Nanobody variants against a bacterial HMA domain-containing protein

The target is a bacterial HMA domain-containing protein.

Target sequence: MVTRVYTVPDVSCQHCVRAITEELRKIAGVQAVEVDLTSKTVRVVTEDGVPEELVRRGIEAAGYSIAA

Starting nanobody: EVQLVESGGGVVQPGRSLRLSCAASGFSISFKLMHWVRQAPGKGLEWIGNIDLSGSTEYNPSLKSLVTISRDDSTNTLYLQMNSLRAEDTAIYYCARSFSNLNGDPDDFDSWGKGTLVTVSS

Structure prediction before any mutation:
Amino acid sequence: MVTRVYTVPDVSCQHCVRAITEELRKIAGVQAVEVDLTSKTVRVVTEDGVPEELVRRGIEAAGYSIAA
Amino acid sequence: EVQLVESGGGVVQPGRSLRLSCAASGFSISFKLMHWVRQAPGKGLEWIGNIDLSGSTEYNPSLKSLVTISRDDSTNTLYLQMNSLRAEDTAIYYCARSFSNLNGDPDDFDSWGKGTLVTVSS
């Protein structure tokens, strides 16, 4: 299990949580997603073989930018 | 194999406190969002609160002053502390895990315990 944390400044409401959750649920090996609307972070737990770029693209496909 | 087993329920007098436990097996509770949910007789499910991936808690605003959720990662156990119990708190109490922090979405809850009955009786 690997945990990755992304800063996603544009998350602001439960619609953001739903959108990101639904995109990341599509990725095989993603086990949990937490969108923190206060800290503007997306925390993702995956199996070891899931490429980081696949997770990033899922967040972007939901319509949100990831900060450096 | 994922299992959640609640314990600690029983008959308690109004005004007393009770701590429920949820023993998890088949996964680590630190990698999932964990929730407590209850169902009073003849009522729908009522979300009590959760503990998230970082260990932070969120509560149903109507219950926030009465409940505390915690977990012990070394024993893989989730807890619900309830204070100042009232007759309306009589319910079956369930622990559950979810994929994400979507509030109240049944598709997001992927495992449930069998529940433990709490009866608050004078």

All structures and binding effects described here are computed, and none has been measured.

1. What p.Lys32His (numbered sequentially along the chain) does to predicted binding is strengthen it. In the binder's CDR1 loop, Lys32 hydrogen-bonds to the backbone of target Gln31, whereas histidine only grazes that residue. The contacts do not explain the gain, but this candidate becomes the current lead.

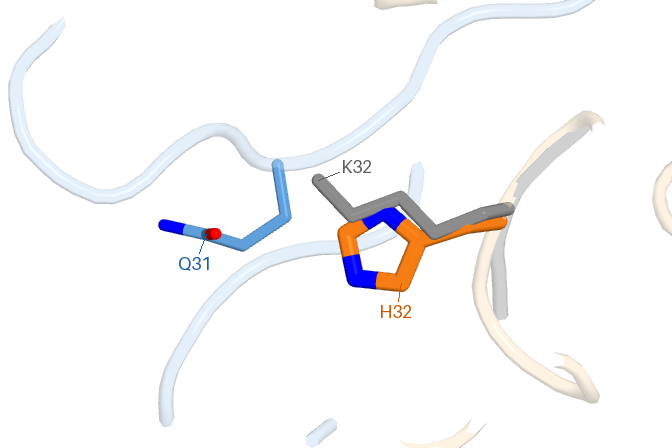
The p.Lys32His site beside target Gln31, with the old side chain in gray, the new one in orange and the target residue in blue. Only one of the repeated predictions is pictured each time, with dashes for its possible hydrogen bonds; a bond that most other predictions lack is treated as absent in the text.

2. The predicted outcome of p.Phe31Met/p.Ser100Thr/p.Asp108Gly is a large loss of target engagement. In the current lead, Phe31 rests on target Met1 and Val45, while in CDR3, Ser100 hydrogen-bonds to target Thr21 and Asp108 forms a salt bridge with target Arg25. The candidate cannot be placed reliably on the target, and the damage cannot be assigned to any one mutation.

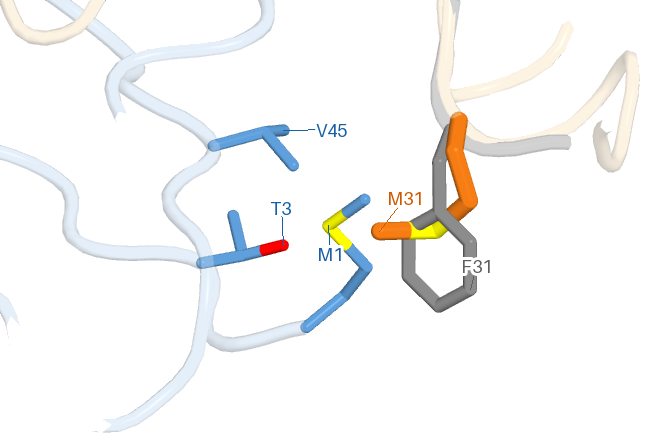
The p.Phe31Met site overlaid on the earlier design's pose, with target Met1, Thr3 and Val45.

3. With p.Ser100Ile, interaction with the target is expected to be strongly disfavoured. The binder's small Ser100 fits against Thr21 on the target's helix and Val33 on its strand, and the isoleucine variant has no dependable binding pose. A branched side chain probably crowds this spot, and isoleucine also lacks the hydroxyl that bonds to Thr21.

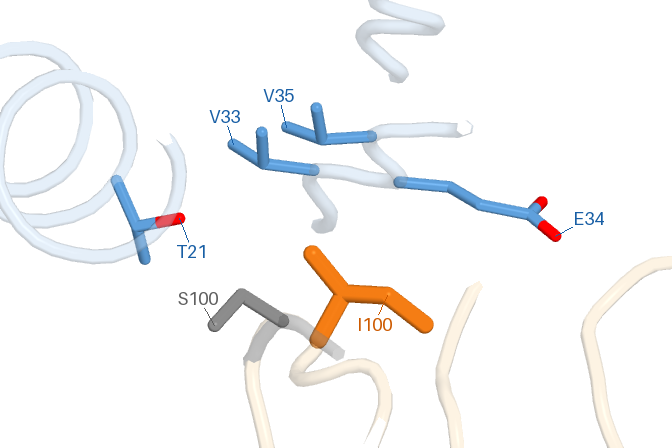
The p.Ser100Ile site with target Thr21, Val33, Glu34 and Val35.

4. In this binder, p.Asp108His sharply reduces predicted binding. The salt bridge to target Arg25 gives way to a glancing contact, and binder Leu102 loses touch with target Thr21. Histidine is mostly neutral, so the likely cost is the negative charge that pairs with the arginine and may help hold CDR3 against the helix.

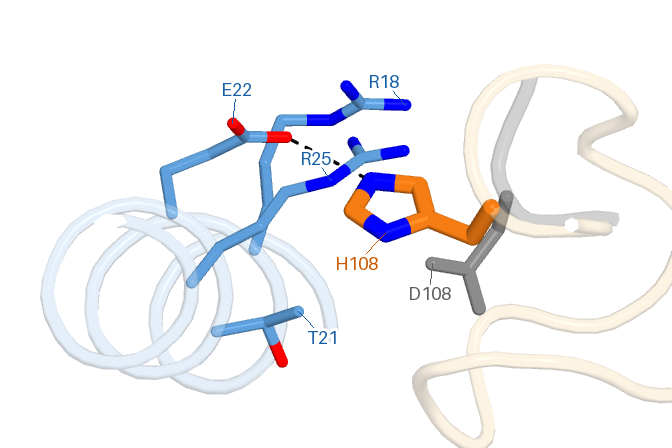
The p.Asp108His site with target Arg18, Thr21, Glu22 and Arg25.

5. Modelled engagement of the target by the p.Asp52Gly variant intensifies. Asp52, in the binder's CDR2, presses against target Glu34, putting like charges side by side. Glycine hardly reaches Glu34, while binder Leu33 now settles against it and binder Ser54 meets target Arg43. Relief of charge repulsion is the plausible cause, and Gly52 joins His32 in the current lead.

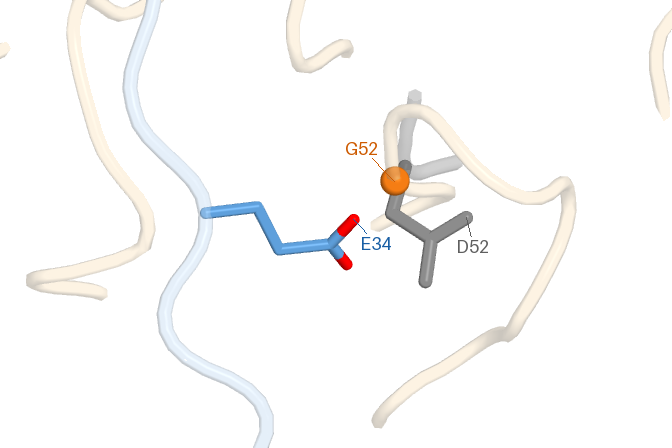
The p.Asp52Gly site beside target Glu34.

6. What p.Phe31Trp/p.Phe99Trp/p.Leu102Gln does to computed binding is weaken it greatly. Binder Trp31 keeps its contacts with target Met1 and Val45. In CDR3, Phe99 lies between the target's helix and strand, touching Thr21, Arg25 and Val30 through Val33. Tryptophan adds target Leu24 and a hydrogen bond to the Val30 backbone, but gives up Ala32. Binder Gln102 loses target Val17 and bonds to target Thr21, while binder Ser100 loses its own bond to that threonine. New hydrogen bonds evidently need not make a better interface, though no single mutation can be blamed.

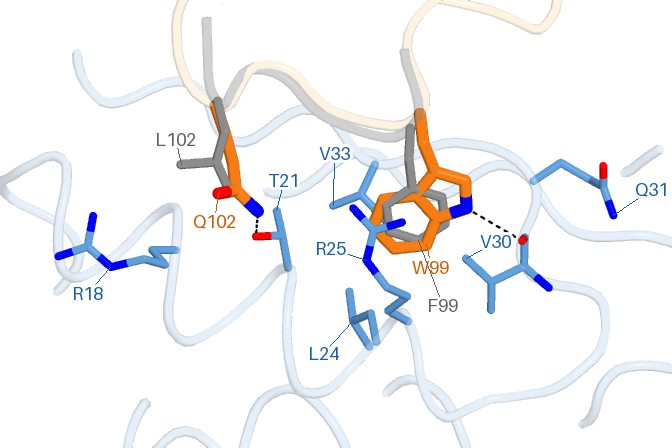
The p.Phe99Trp/p.Leu102Gln sites with target Arg18, Thr21, Leu24, Arg25, Val30, Gln31 and Val33.

7. For p.Leu33Phe/p.Phe99His/p.Pro106Ile, the predicted outcome is a large loss of engagement. Binder Phe33 reaches target Val33 as well as Glu34, and position 106 has no lasting target contact in either form. Binder His99 keeps the backbone bond to target Val33 and adds a bond to the Gln31 backbone, but of the phenylalanine's broad packing only target Arg25 remains. Binder Ser100 also lets go of target Thr21 and Val33. A loosened CDR3 may outweigh the gains, which include a hydrogen bond from binder Ser54 to target Glu34.

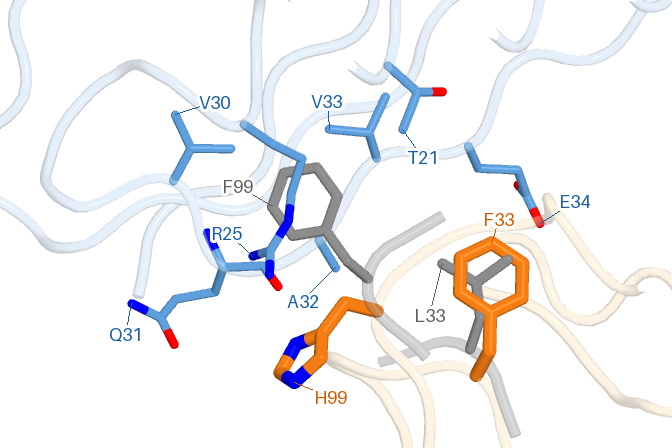
The p.Leu33Phe/p.Phe99His sites with target Thr21, Arg25 and Val30 through Glu34.

8. With p.Phe99Gln alone, the interaction is expected to be heavily disfavoured. Glutamine retains only the backbone bond to target Val33. Binder Ser100 loses its bond to target Thr21 and its contact with Val33, and binder Asp105 loses its salt bridge to target Arg18. This suggests that the phenyl ring both fills the space between helix and strand and steadies the loop around it.

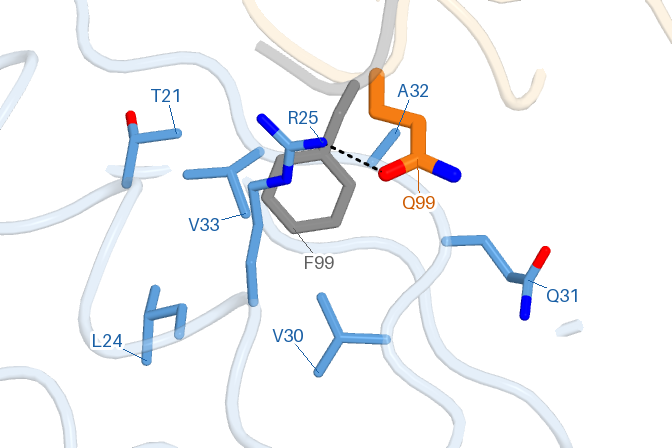
The p.Phe99Gln site with target Thr21, Leu24, Arg25 and Val30 through Val33.

9. In this binder, p.Phe99Leu reduces predicted binding. Leucine keeps the backbone bond to target Val33, and binder Asn101 gains one to the same residue, but packing at position 99 shrinks to target Arg25 and Gln31. The loss is milder than with glutamine, so hydrophobicity seems to help without replacing the broad, flat ring.

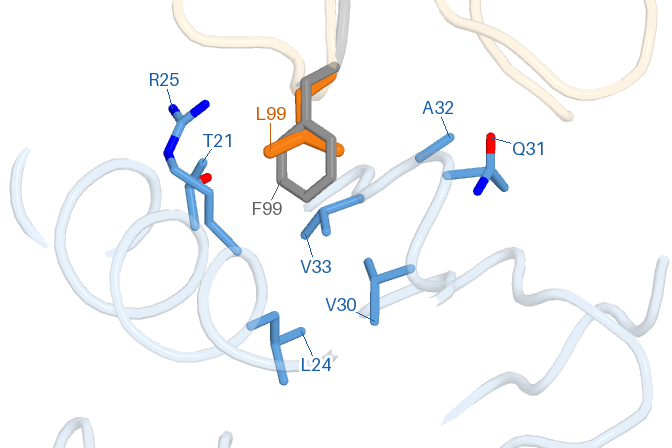
The p.Phe99Leu site with target Thr21, Leu24, Arg25 and Val30 through Val33.

10. Computed engagement by the p.Phe31His/p.Leu33Phe/p.Leu102Ile variant wanes steeply. Binder His31 still meets target Met1 and Val45, and binder Phe33 adds target Val33. Where Leu102 lies snugly on the target helix at Val17, Arg18 and Thr21, isoleucine only skims Arg18, Thr21 and Glu22. Binder Leu53 and Ser54 lose target Val45 and Arg43 respectively, and binder Ser100 loses its hydrogen bond. Isoleucine's branching may suit the helix poorly, but this candidate does not isolate it.

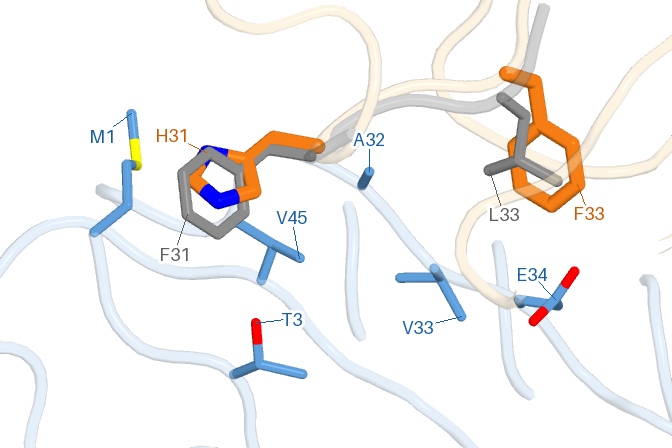
The p.Phe31His/p.Leu33Phe sites with target Met1, Thr3, Ala32, Val33, Glu34 and Val45.

11. What p.Asp105Asn does to predicted binding is leave it about as it is. The CDR3 salt bridge to target Arg18 disappears, and asparagine finds no stable partner. That pairing appears dispensable, perhaps because water compensates for its loss. The current lead keeps Asp105.

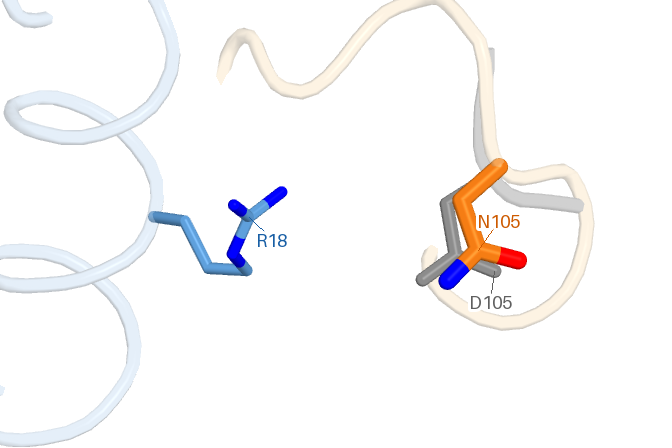
The p.Asp105Asn site beside target Arg18.

12. The modelled outcome of p.Gly52His/p.Asn101Val/p.Leu102His is a severe loss of engagement. In the current lead, Gly52 sits near target Glu34, Asn101 touches that glutamate and bonds to the backbone of target Val35, and Leu102 covers part of the helix. Valine cannot make a side-chain hydrogen bond, and the histidines add bulk at 52 and polarity at 102. Any of these could matter, but the candidate yields no trustworthy pose to examine.

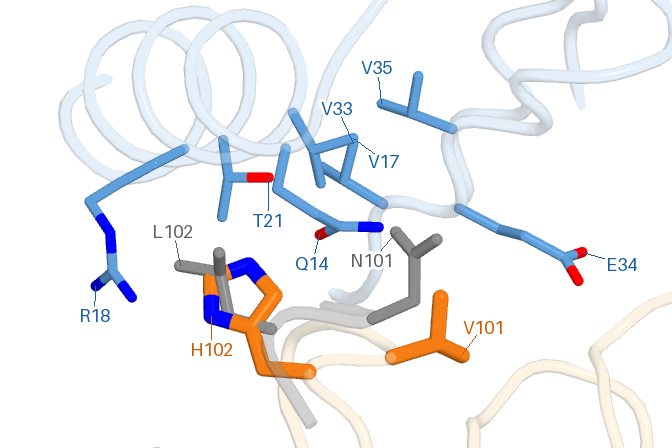
The p.Asn101Val/p.Leu102His sites with target Gln14, Val17, Arg18, Thr21 and Val33 through Val35.

13. With p.Phe31Tyr, the interaction is expected to be essentially unaffected. Tyrosine lies against target Met1 and Val45 just as phenylalanine does, so this hydrophobic patch seems to accept the added hydroxyl without rewarding it. The current lead keeps Phe31.

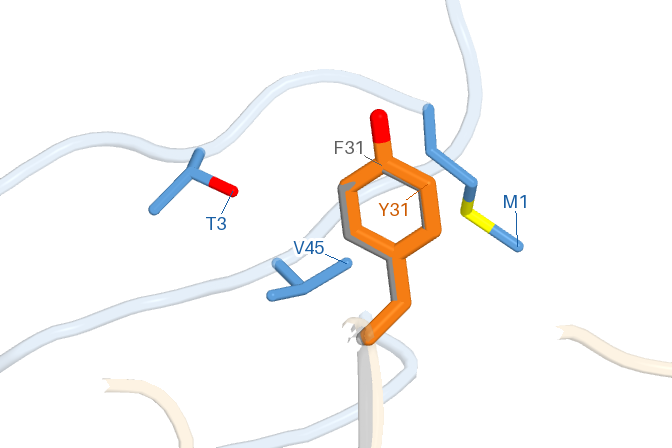
The p.Phe31Tyr site with target Met1, Thr3 and Val45.

14. In this binder, p.Gly52Tyr/p.Leu53Ile/p.Leu102Ser lowers predicted binding. Tyr52 leans on target Glu34, which loses its contacts with binder Leu33 and Asn101. Ile53 keeps most of the leucine's contacts on the target strands but misses Ala32. Ser102 has no steady hold on the helix, although binder Asn101 now reaches target Val17. Lost hydrophobic contact is a reasonable explanation, with each mutation's share unknown.

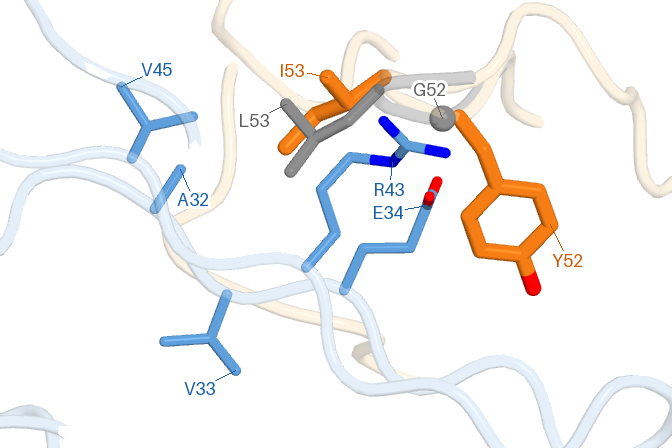
The p.Gly52Tyr/p.Leu53Ile sites with target Ala32, Val33, Glu34, Arg43 and Val45.

15. Predicted engagement by the p.Ser30Arg/p.His32Lys/p.Pro106Leu variant grows stronger. The returning Lys32 restores the hydrogen bond to the backbone of target Gln31, and binder Leu53 gains target Val33. Binder positions 30 in CDR1 and 106 in CDR3 make no persistent target contact before or after. Since histidine outperforms lysine in the first candidate, the restored bond is not a convincing explanation alone, and the cause stays open. All three mutations enter the current lead.

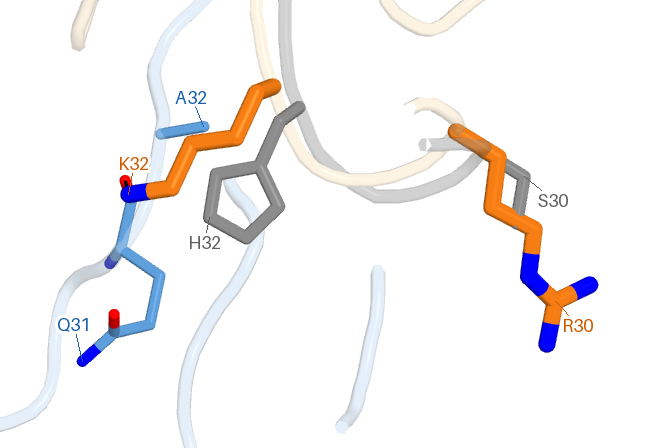
The p.Ser30Arg/p.His32Lys sites with target Gln31 and Ala32.

16. What p.Gly52Lys does to computed binding is leave it roughly unchanged. Lysine lies along target Glu34 and forms a salt bridge with target Asp36. Binder Ser54 gains a hydrogen bond to Glu34, while binder Leu33 and Asn101 lose contact with it. The gains and losses may cancel, and Gly52 stays in the current lead.

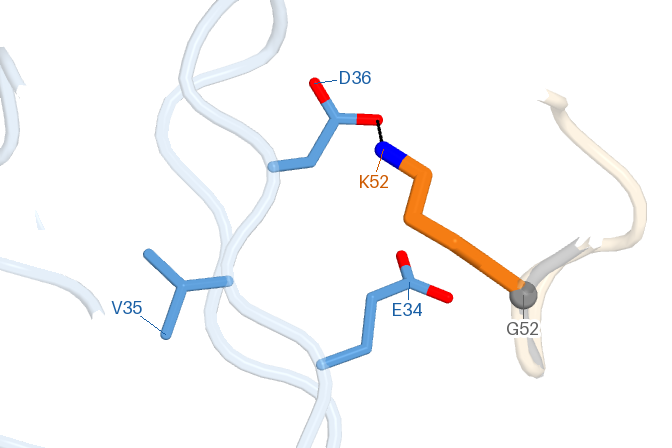
The p.Gly52Lys site with target Glu34, Val35 and Asp36.

17. The predicted outcome of p.Leu53Lys is a large loss of engagement. In CDR2, Leu53 nestles among target Ala32, Val33, Glu34, Arg43 and Val45, and its backbone bonds to Glu34. No reliable complex emerges with lysine, which would presumably put a charge on a largely nonpolar patch beside the positive Arg43.

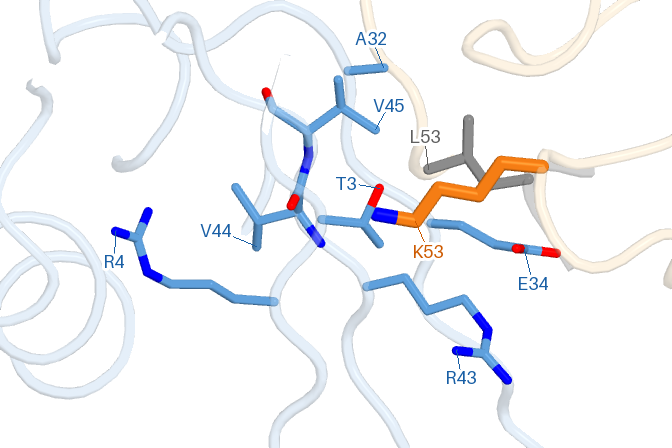
The p.Leu53Lys site overlaid on the earlier design's pose, with target residues including Ala32, Glu34, Arg43 and Val45.

The best design overall is candidate 15, which differs from the start by p.Ser30Arg/p.Asp52Gly/p.Pro106Leu and is predicted to bind far better.

Final nanobody: EVQLVESGGGVVQPGRSLRLSCAASGFSIRFKLMHWVRQAPGKGLEWIGNIGLSGSTEYNPSLKSLVTISRDDSTNTLYLQMNSLRAEDTAIYYCARSFSNLNGDLDDFDSWGKGTLVTVSS

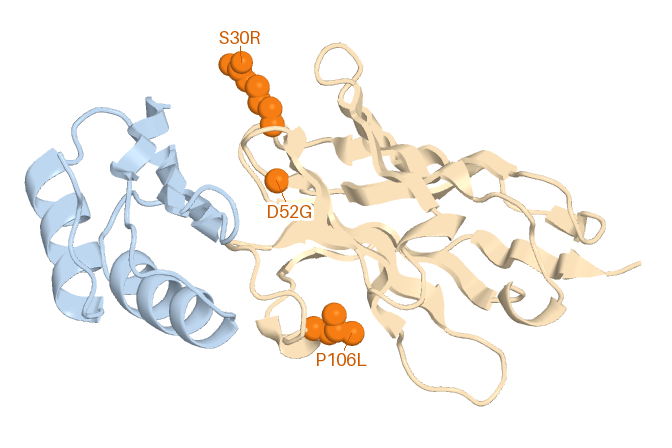
The whole final complex, with the target in pale blue, the binder in pale orange and the side chains that differ from the start as orange spheres.

Against this target, the predictions favour a binder whose CDR3 spans the helix and the neighbouring strand. That means phenylalanine at 99 to fill the space between them, a small serine at 100 to bond with target Thr21, and an acidic residue at 108 facing target Arg25. They also favour hydrophobic Leu53 in CDR2 against the target's strands. Binder Asn101 and Leu102 look worth keeping, although that evidence comes only from combined mutations.

Other binder positions allow more freedom: phenylalanine or tyrosine at 31, aspartate or asparagine at 105, and glycine or lysine at 52. Arg30, Lys32 and Leu106 are supported only as a set. The predictions argue against an acid at 52 beside target Glu34, a positive charge at 53, a smaller or polar side chain at 99, a bulky one at 100, and removal of the charge at 108.